Side-chain replacements in a minibinder against sigma-70 region 2

The starting design is a helical minibinder of 92 residues, modelled against a bacterial RNA polymerase sigma-70 region 2 domain-containing protein.

Target: MDRREWLAREFEEQRPHLRAVAYRMPGSLTEAEDAIQASWLRLERTDGTIDDFRAWLTTVVGRIYLDMLRARLSSRSRLSLDRRW

Starting design: SIEDILEEYLERPRENISSKELREAASIFNEAYDFFEELEEEVDEEDEEKEELIEELKRQARFLFEIFIETGGPAFSLEELYEAFREILEQV

Folding the sequences together gives this model.
Amino acid sequence: MDRREWLAREFEEQRPHLRAVAYRMPGSLTEAEDAIQASWLRLERTDGTIDDFRAWLTTVVGRIYLDMLRARLSSRSRLSLDRRW
Amino acid sequence: SIEDILEEYLERPRENISSKELREAASIFNEAYDFFEELEEEVDEEDEEKEELIEELKRQARFLFEIFIETGGPAFSLEELYEAFREILEQV
């Protein structure tokens, strides 16, 4: 079994968990599904070993969400980040 | 509750993030959340759009915090979490 096939099997095993995480994301269901798909693309490109697929994929979904959020906010924000609250 | 989540994480050793870092993240989140609640108190009860906006922003901050806690920090740094909360608050 090549690496990609093995990763796809691990990803499919974790997909119910990833949906549970992504569906907690504020926003649309389309964005949640996009985050899940993007997490697969990042997994597919990973060269190293992964000790805990569930934790790793949850981390990636969180990172994808942060990037999506910042993309939306940057279209409106020009404020300094030096001020605390 | 966030306090309940923190108690679970503080009782178990973390290899990716220290207890100090977890408490600092909680402090940052609690400060931001308290500020959201202050803003809600100042919003006219008639301004349903602003109340809904603040509630949506609270959900965004809570989700980021929960992911940070659940993964032990590798999703994004403590600085990134703080900056995200600040950016969310700037939308009010």
């Amino acid at each position: 079994m090549d690496r990609r096939e093995w990763l796809a099997r691990e990803f499919e095993e974790q997909r119910p968990h990833l949906r549970a995480v992504a569906y907690r994301m504020p926003g649309s269901l389309t964005e949640a599904e996009d985050a899940i798909q993007a997490s697969w693309l990042r997994l597919e490109r990973t060269d190293g070993t992964i000790d805990d697929f569930r934790a790793w994929l949850t981390t990636v979904v969180g990172r994808i969400y942060l990037d999506m959020l910042r993309a939306r906010l940057s279209s409106r924000s020009r404020l300094s980040l030096d001020r605390r609250w | 509750s966030i306090e309940d989540i923190l108690e679970e994480y503080l009782e178990r050793p973390r290899e990716n993030i220290s207890s100090k870092e977890l408490r600092e993240a909680a402090s940052i989140f609690n400060e931001a959340y308290d500020f959201f609640e202050e803003l809600e108190e100042e919003v006219d009860e008639e301004d349903e759009e602003k109340e809904e906006l603040i509630e949506e922003l609270k959900r965004q901050a809570r989700f980021l915090f929960e992911i940070f806690i659940e993964t032990g920090g590798p999703a994004f740094s403590l600085e990134e979490l703080y900056e995200a909360f600040r950016e969310i608050l700037e939308q009010v």

Binder helix 3 lays Phe63, Leu64 and Ile67 across the target's Arg24–Pro26 stretch and the helix bearing Gly62, Tyr65 and Leu66. Binder Glu66 and Glu70 pair with target Arg24, while the following loop covers target Thr59, Gly62 and Leu66. Helix 4 meets target Arg63, Leu69, Arg70 and Leu73, and joins helix 2 around the target's terminal Trp85. All structures and binding effects described here are computed, not measured.

1. Ala32→Val/Arg59→Lys/Ile88→Leu is predicted to bind much worse than the starting design. The original residues rest against target Trp85, Pro26 and Leu69, respectively, but the variant has no reliable placement. Even conservative replacements can upset a close fit, although the responsible one cannot be singled out.

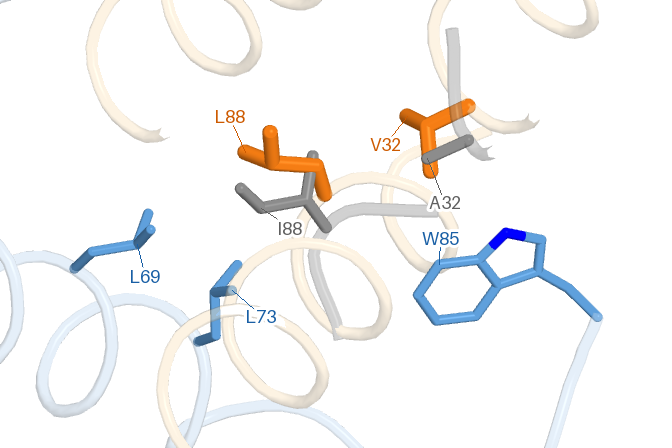
Ile88→Leu and Ala32→Val near target Leu69, Leu73 and Trp85, with old side chains gray, new ones orange and target residues blue. Only one of the repeated predictions is pictured each time, with dashes for its possible hydrogen bonds; only those that persist from model to model count as bonds in the text.

2. With Ala84→Val in helix 4, predicted affinity decreases. Alanine only grazes target Leu66, whereas valine presses against Leu66 and Arg70, and binder Gln60 and Leu64 gain contact with target Leu69. The added contact brings no benefit, perhaps because β-branched valine suits a helix less well than alanine.

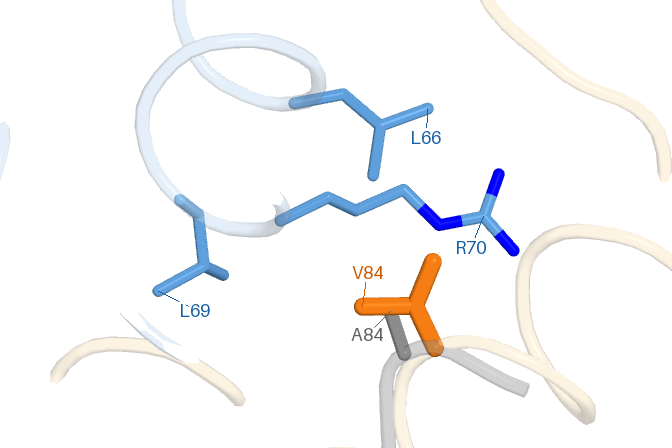
Ala84→Val with target Leu66, Leu69 and Arg70.

3. Ile67→Lys makes the modelled interface deteriorate sharply. In helix 3, isoleucine covers target Gly62, whose lack of a side chain leaves room for a nonpolar partner. With lysine, no dependable binding arrangement emerges, plausibly because a positive charge is costly to bury there, near target Arg24.

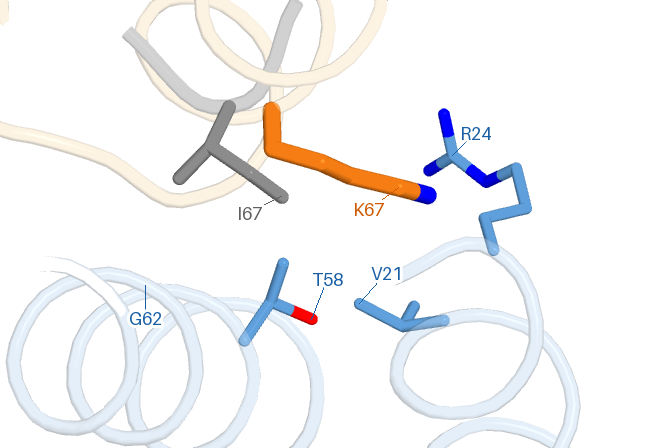
Ile67→Lys, overlaid on the earlier pose, with target Val21, Arg24, Thr58 and Gly62.

4. Phe76→Tyr is predicted to bind better and is carried forward as the working design. Both rings lie against target Gly62 and Leu66 from the loop after helix 3. Tyrosine preserves that aromatic packing and adds a hydroxyl, but the unchanged contacts do not explain the gain.

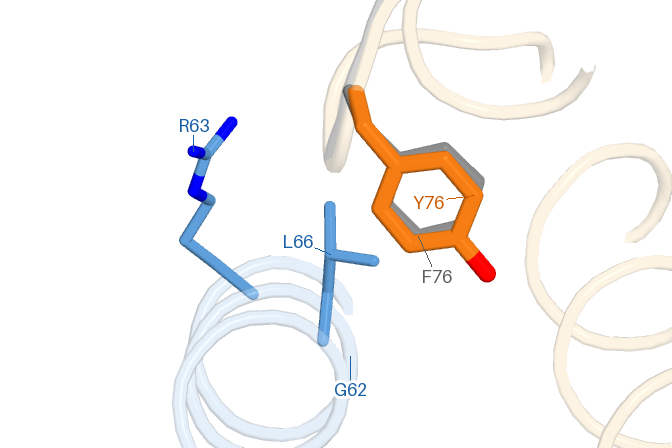
Phe76→Tyr with target Gly62, Arg63 and Leu66.

5. Predicted affinity decreases with Ala32→Tyr. Alanine in helix 2 sits against target Trp85, but tyrosine finds no lasting partner. Binder Ile28 and Glu31 also lose Trp85, and Glu31 loses its salt bridge to target Arg84. The large ring probably crowds the space that the target's tail occupies.

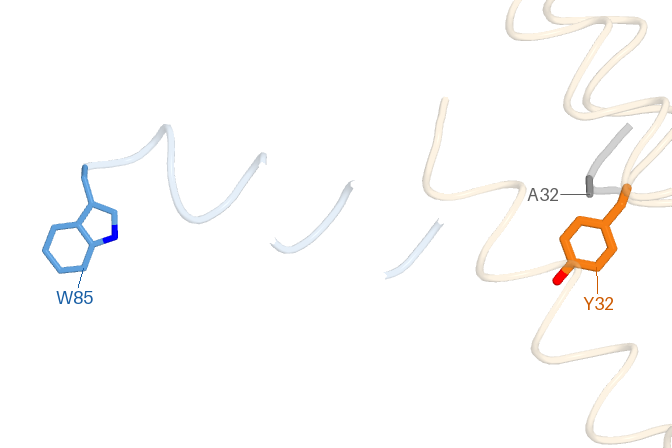
Ala32→Tyr with target Trp85.

6. Val43→Ala leaves predicted affinity essentially unchanged, so the working design keeps valine. Neither side chain makes sustained contact with the target from this loop, which may explain why trimming it matters little.

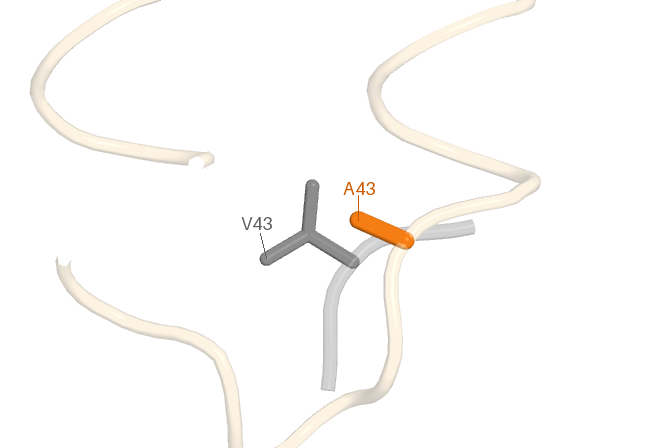
Val43→Ala, with no target residue close enough to draw.

7. For Gln60→Leu/Ala75→Asp/Tyr82→Ala, predicted affinity decreases steeply. Beforehand, Gln60 touches target Pro26 and Leu69, Ala75 touches Thr59 and Gly62, and Tyr82 lies against Arg84 and Trp85. Afterwards, the binder's position is uncertain. Burying a carboxylate at 75 or removing the ring at 82 could each be costly, but their effects are not separated.

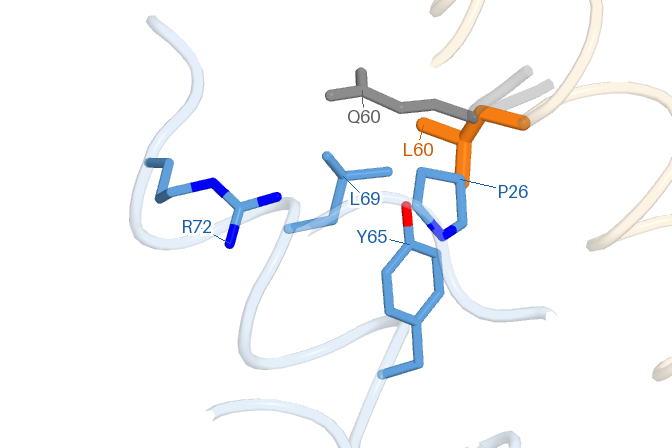
Gln60→Leu, overlaid on the earlier pose, with target Pro26, Tyr65, Leu69 and Arg72.

8. The modelled interface deteriorates greatly with Leu89→Val/Glu90→Gln/Gln91→Arg at the end of helix 4. Positions 89 and 91 retain target Trp85 and Leu73, respectively, while position 90 exchanges packing against Ser77 for glancing contacts with Arg78, Leu79 and Leu81. Binder Ile28 loses Trp85. A looser tryptophan pocket may contribute, as may added positive charge beside an arginine-rich surface.

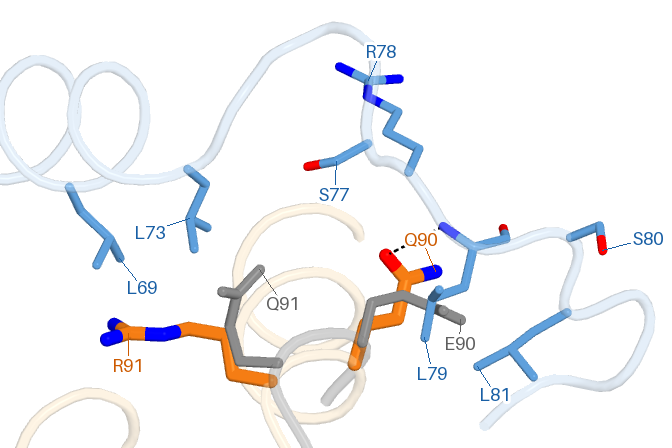
Glu90→Gln and Gln91→Arg with target Leu69, Leu73 and Ser77 through Leu81.

9. Glu31→Asp/Glu80→Asp/Arg86→Lys is predicted to bind far worse. Asp80 keeps the salt bridge to target Arg63, and Lys86 still meets Trp85. Asp31, however, loses both the bridge to target Arg84 and the packing against Trp85. Every charge is conserved, so reach may matter, although all three side chains shorten together.

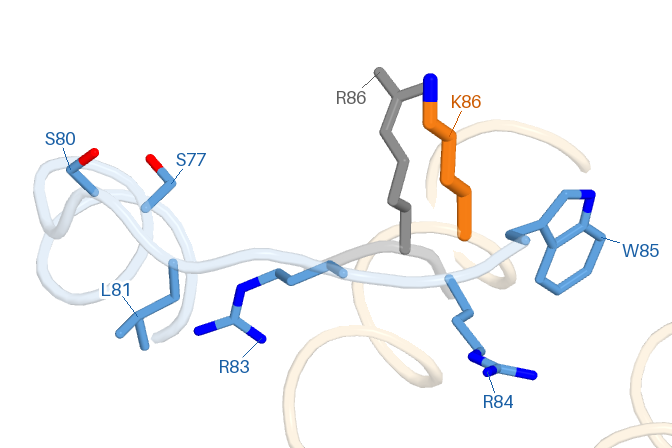
Arg86→Lys with target Ser77, Ser80, Leu81, Arg83, Arg84 and Trp85.

10. With Glu79→Asp in helix 4, predicted affinity decreases markedly. Neither residue engages the target steadily, and binder Glu90 even gains a salt bridge to target Arg78. The contacts do not account for the loss; aspartate's weaker preference for helices is one possible cause.

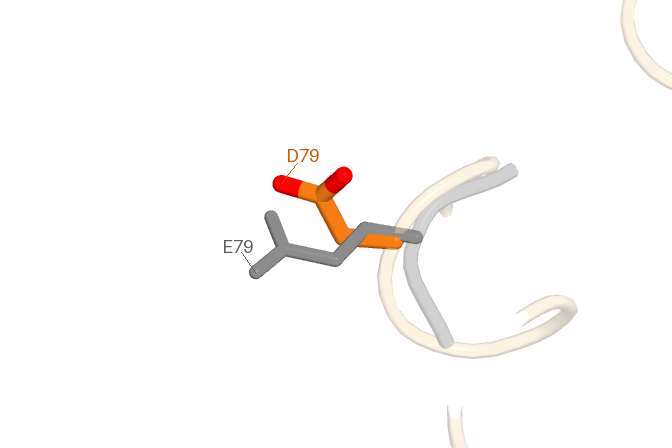
Glu79→Asp, with no target residue near enough to show.

11. The modelled interface improves with Leu53→Glu/Glu87→Leu/Glu90→Arg, and all three replacements enter the working design. Position 53 in helix 3 stays clear of the target. Leu87 gives up the salt bridge to target Arg70 and merely brushes Arg70 and Leu73, while Arg90 trades Ser77 for light contact with Arg78 and Leu81. Meanwhile, binder Glu80 picks up a bridge to Arg70, and binder Arg86 hydrogen-bonds to the backbone of target Arg84. The benefit may lie in these indirect adjustments, and no single replacement can take the credit.

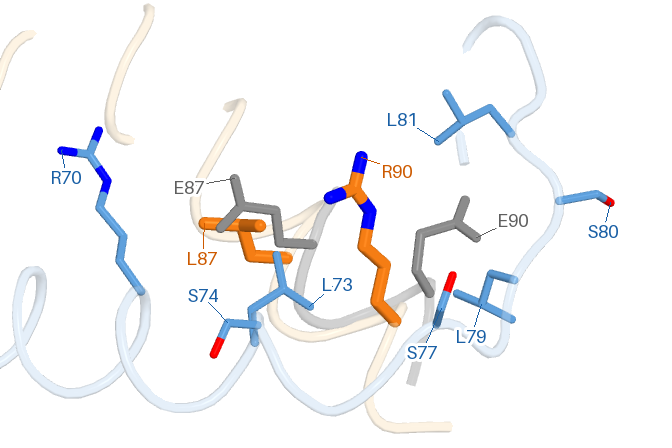
Glu90→Arg and Glu87→Leu with target Arg70, Leu73, Ser77, Leu79 and Leu81.

12. Glu31→Asp/Arg86→Phe/Gln91→Trp is predicted to bind much worse, and the binder shifts on the target. Asp31 again loses target Arg84 and Trp85. Phe86 cannot supply arginine's side-chain hydrogen bond to the Arg84 backbone and only skims Trp85. Binder Ala32 also loses Trp85, and Tyr82 loses Arg84. Trp91 packs against target Leu73, Arg76 and Arg78, where glutamine only grazed Leu69 and Arg76, but this apparently cannot offset the looser hold on the tail.

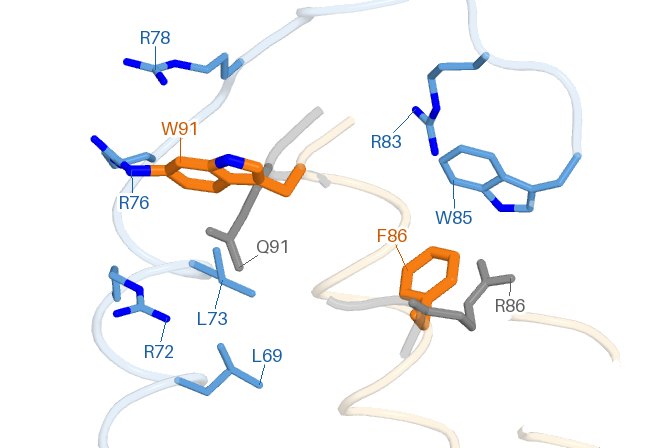
Gln91→Trp and Arg86→Phe with target Leu69, Leu73, Arg76, Arg78 and Trp85.

13. Predicted affinity holds about level with Ile5→Phe, which is not retained. From helix 1, phenylalanine reaches target Thr59 and Arg63, where isoleucine has no persistent contact. A ring against these polar residues may bury too little nonpolar surface to help.

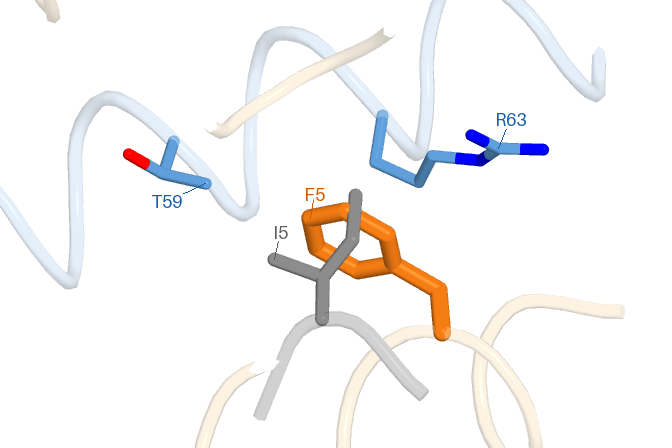
Ile5→Phe with target Thr59 and Arg63.

14. Glu53→Tyr/Arg90→Met/Gln91→Val brings a large decrease in predicted affinity. Position 53 remains out of contact, Met90 moves from the fringes of target Arg78 and Leu81 onto Leu73 and Leu79, and Val91 just reaches Arg76. Binder Gln60, Leu64 and Glu80 gain contacts, but Arg59 loses target Pro26 and Pro74 loses Thr59. New packing may thus come at the expense of the fit elsewhere.

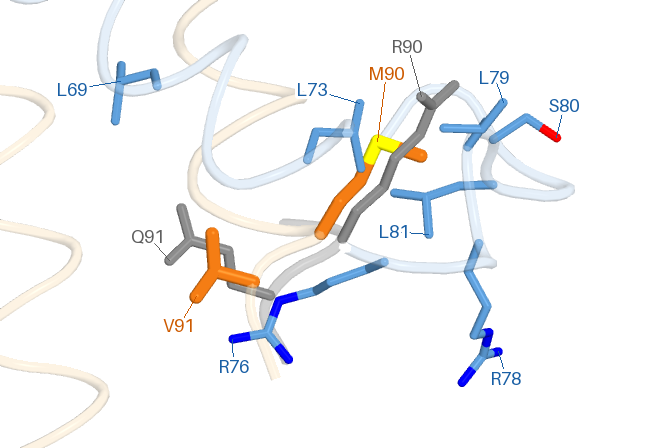
Arg90→Met and Gln91→Val with target Leu73, Arg76, Arg78, Leu79 and Leu81.

15. Gln60→Ser is predicted to bind about as well, and glutamine stays. In helix 3, glutamine rests on target Pro26, whereas serine touches and hydrogen-bonds to Tyr65. Binder Glu56 takes up Pro26, and Phe63 and Leu87 gain packing against target Val21 and Arg70, respectively. The gains and losses seem to balance.

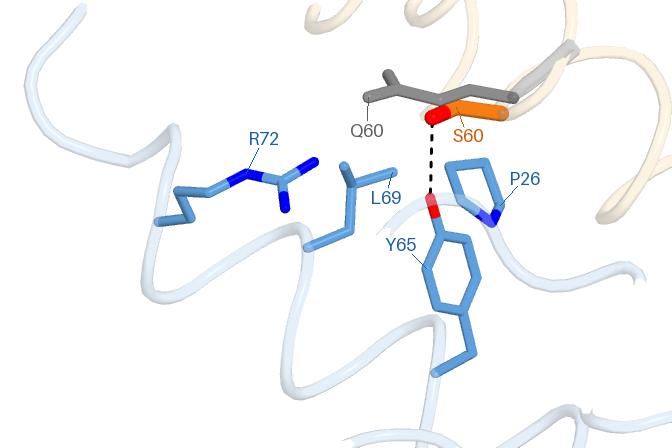
Gln60→Ser with target Pro26, Tyr65, Leu69 and Arg72.

16. With Glu56→His/Arg86→Tyr/Arg90→Glu, the modelled interface deteriorates. His56 makes firmer contact with target Pro26, and Glu90 moves onto Leu73, but Tyr86 loses arginine's contacts with Arg84 and Trp85. Binder Glu31 and Ala32 also release the tail. New polar contacts from binder Gln60, Tyr76 and Glu83 apparently fail to compensate.

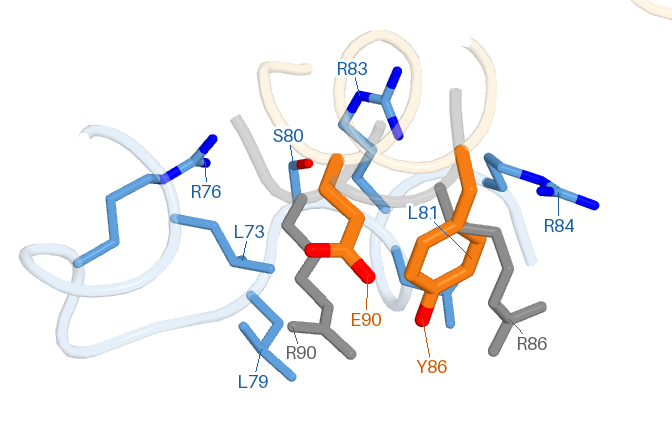
Arg90→Glu and Arg86→Tyr with target Leu73, Arg76, Leu79, Leu81 and Arg84.

The best design overall comes from step 11 and carries Leu53→Glu/Phe76→Tyr/Glu87→Leu/Glu90→Arg. It is predicted to bind far better than the starting design, with a confidently modelled interface.

Final design: SIEDILEEYLERPRENISSKELREAASIFNEAYDFFEELEEEVDEEDEEKEEEIEELKRQARFLFEIFIETGGPAYSLEELYEAFRLILRQV

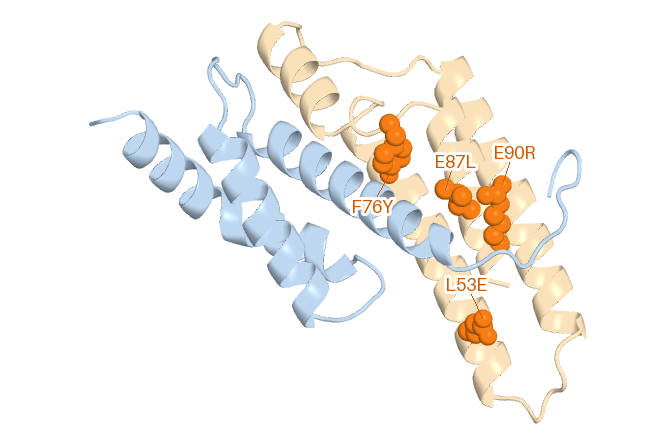
The whole final complex, with the target pale blue, the binder pale orange and side chains differing from the start as orange spheres.

The predictions favor a nonpolar center, with binder Phe63, Leu64, Ile67 and Ile88 covering target Pro26, Gly62, Tyr65, Leu66 and Leu69. At binder position 76, tyrosine is preferred to phenylalanine. Around this center, binder Glu66 and Glu70 pair with target Arg24, and Glu80 with Arg63 and Arg70.

The favored designs also enclose target Trp85, using binder Ile28, Phe35, Tyr82, Phe85, Leu89 and a small Ala32. Long polar side chains, Glu31 and Arg86, hold target Arg84, although neither is tested alone.

The predictions argue against lysine at binder position 67, a bulky ring at 32, valine at 84 and aspartate at 79. Combinations that loosen the hold on the target's Arg84–Trp85 tail also fare poorly, even when they add contacts elsewhere.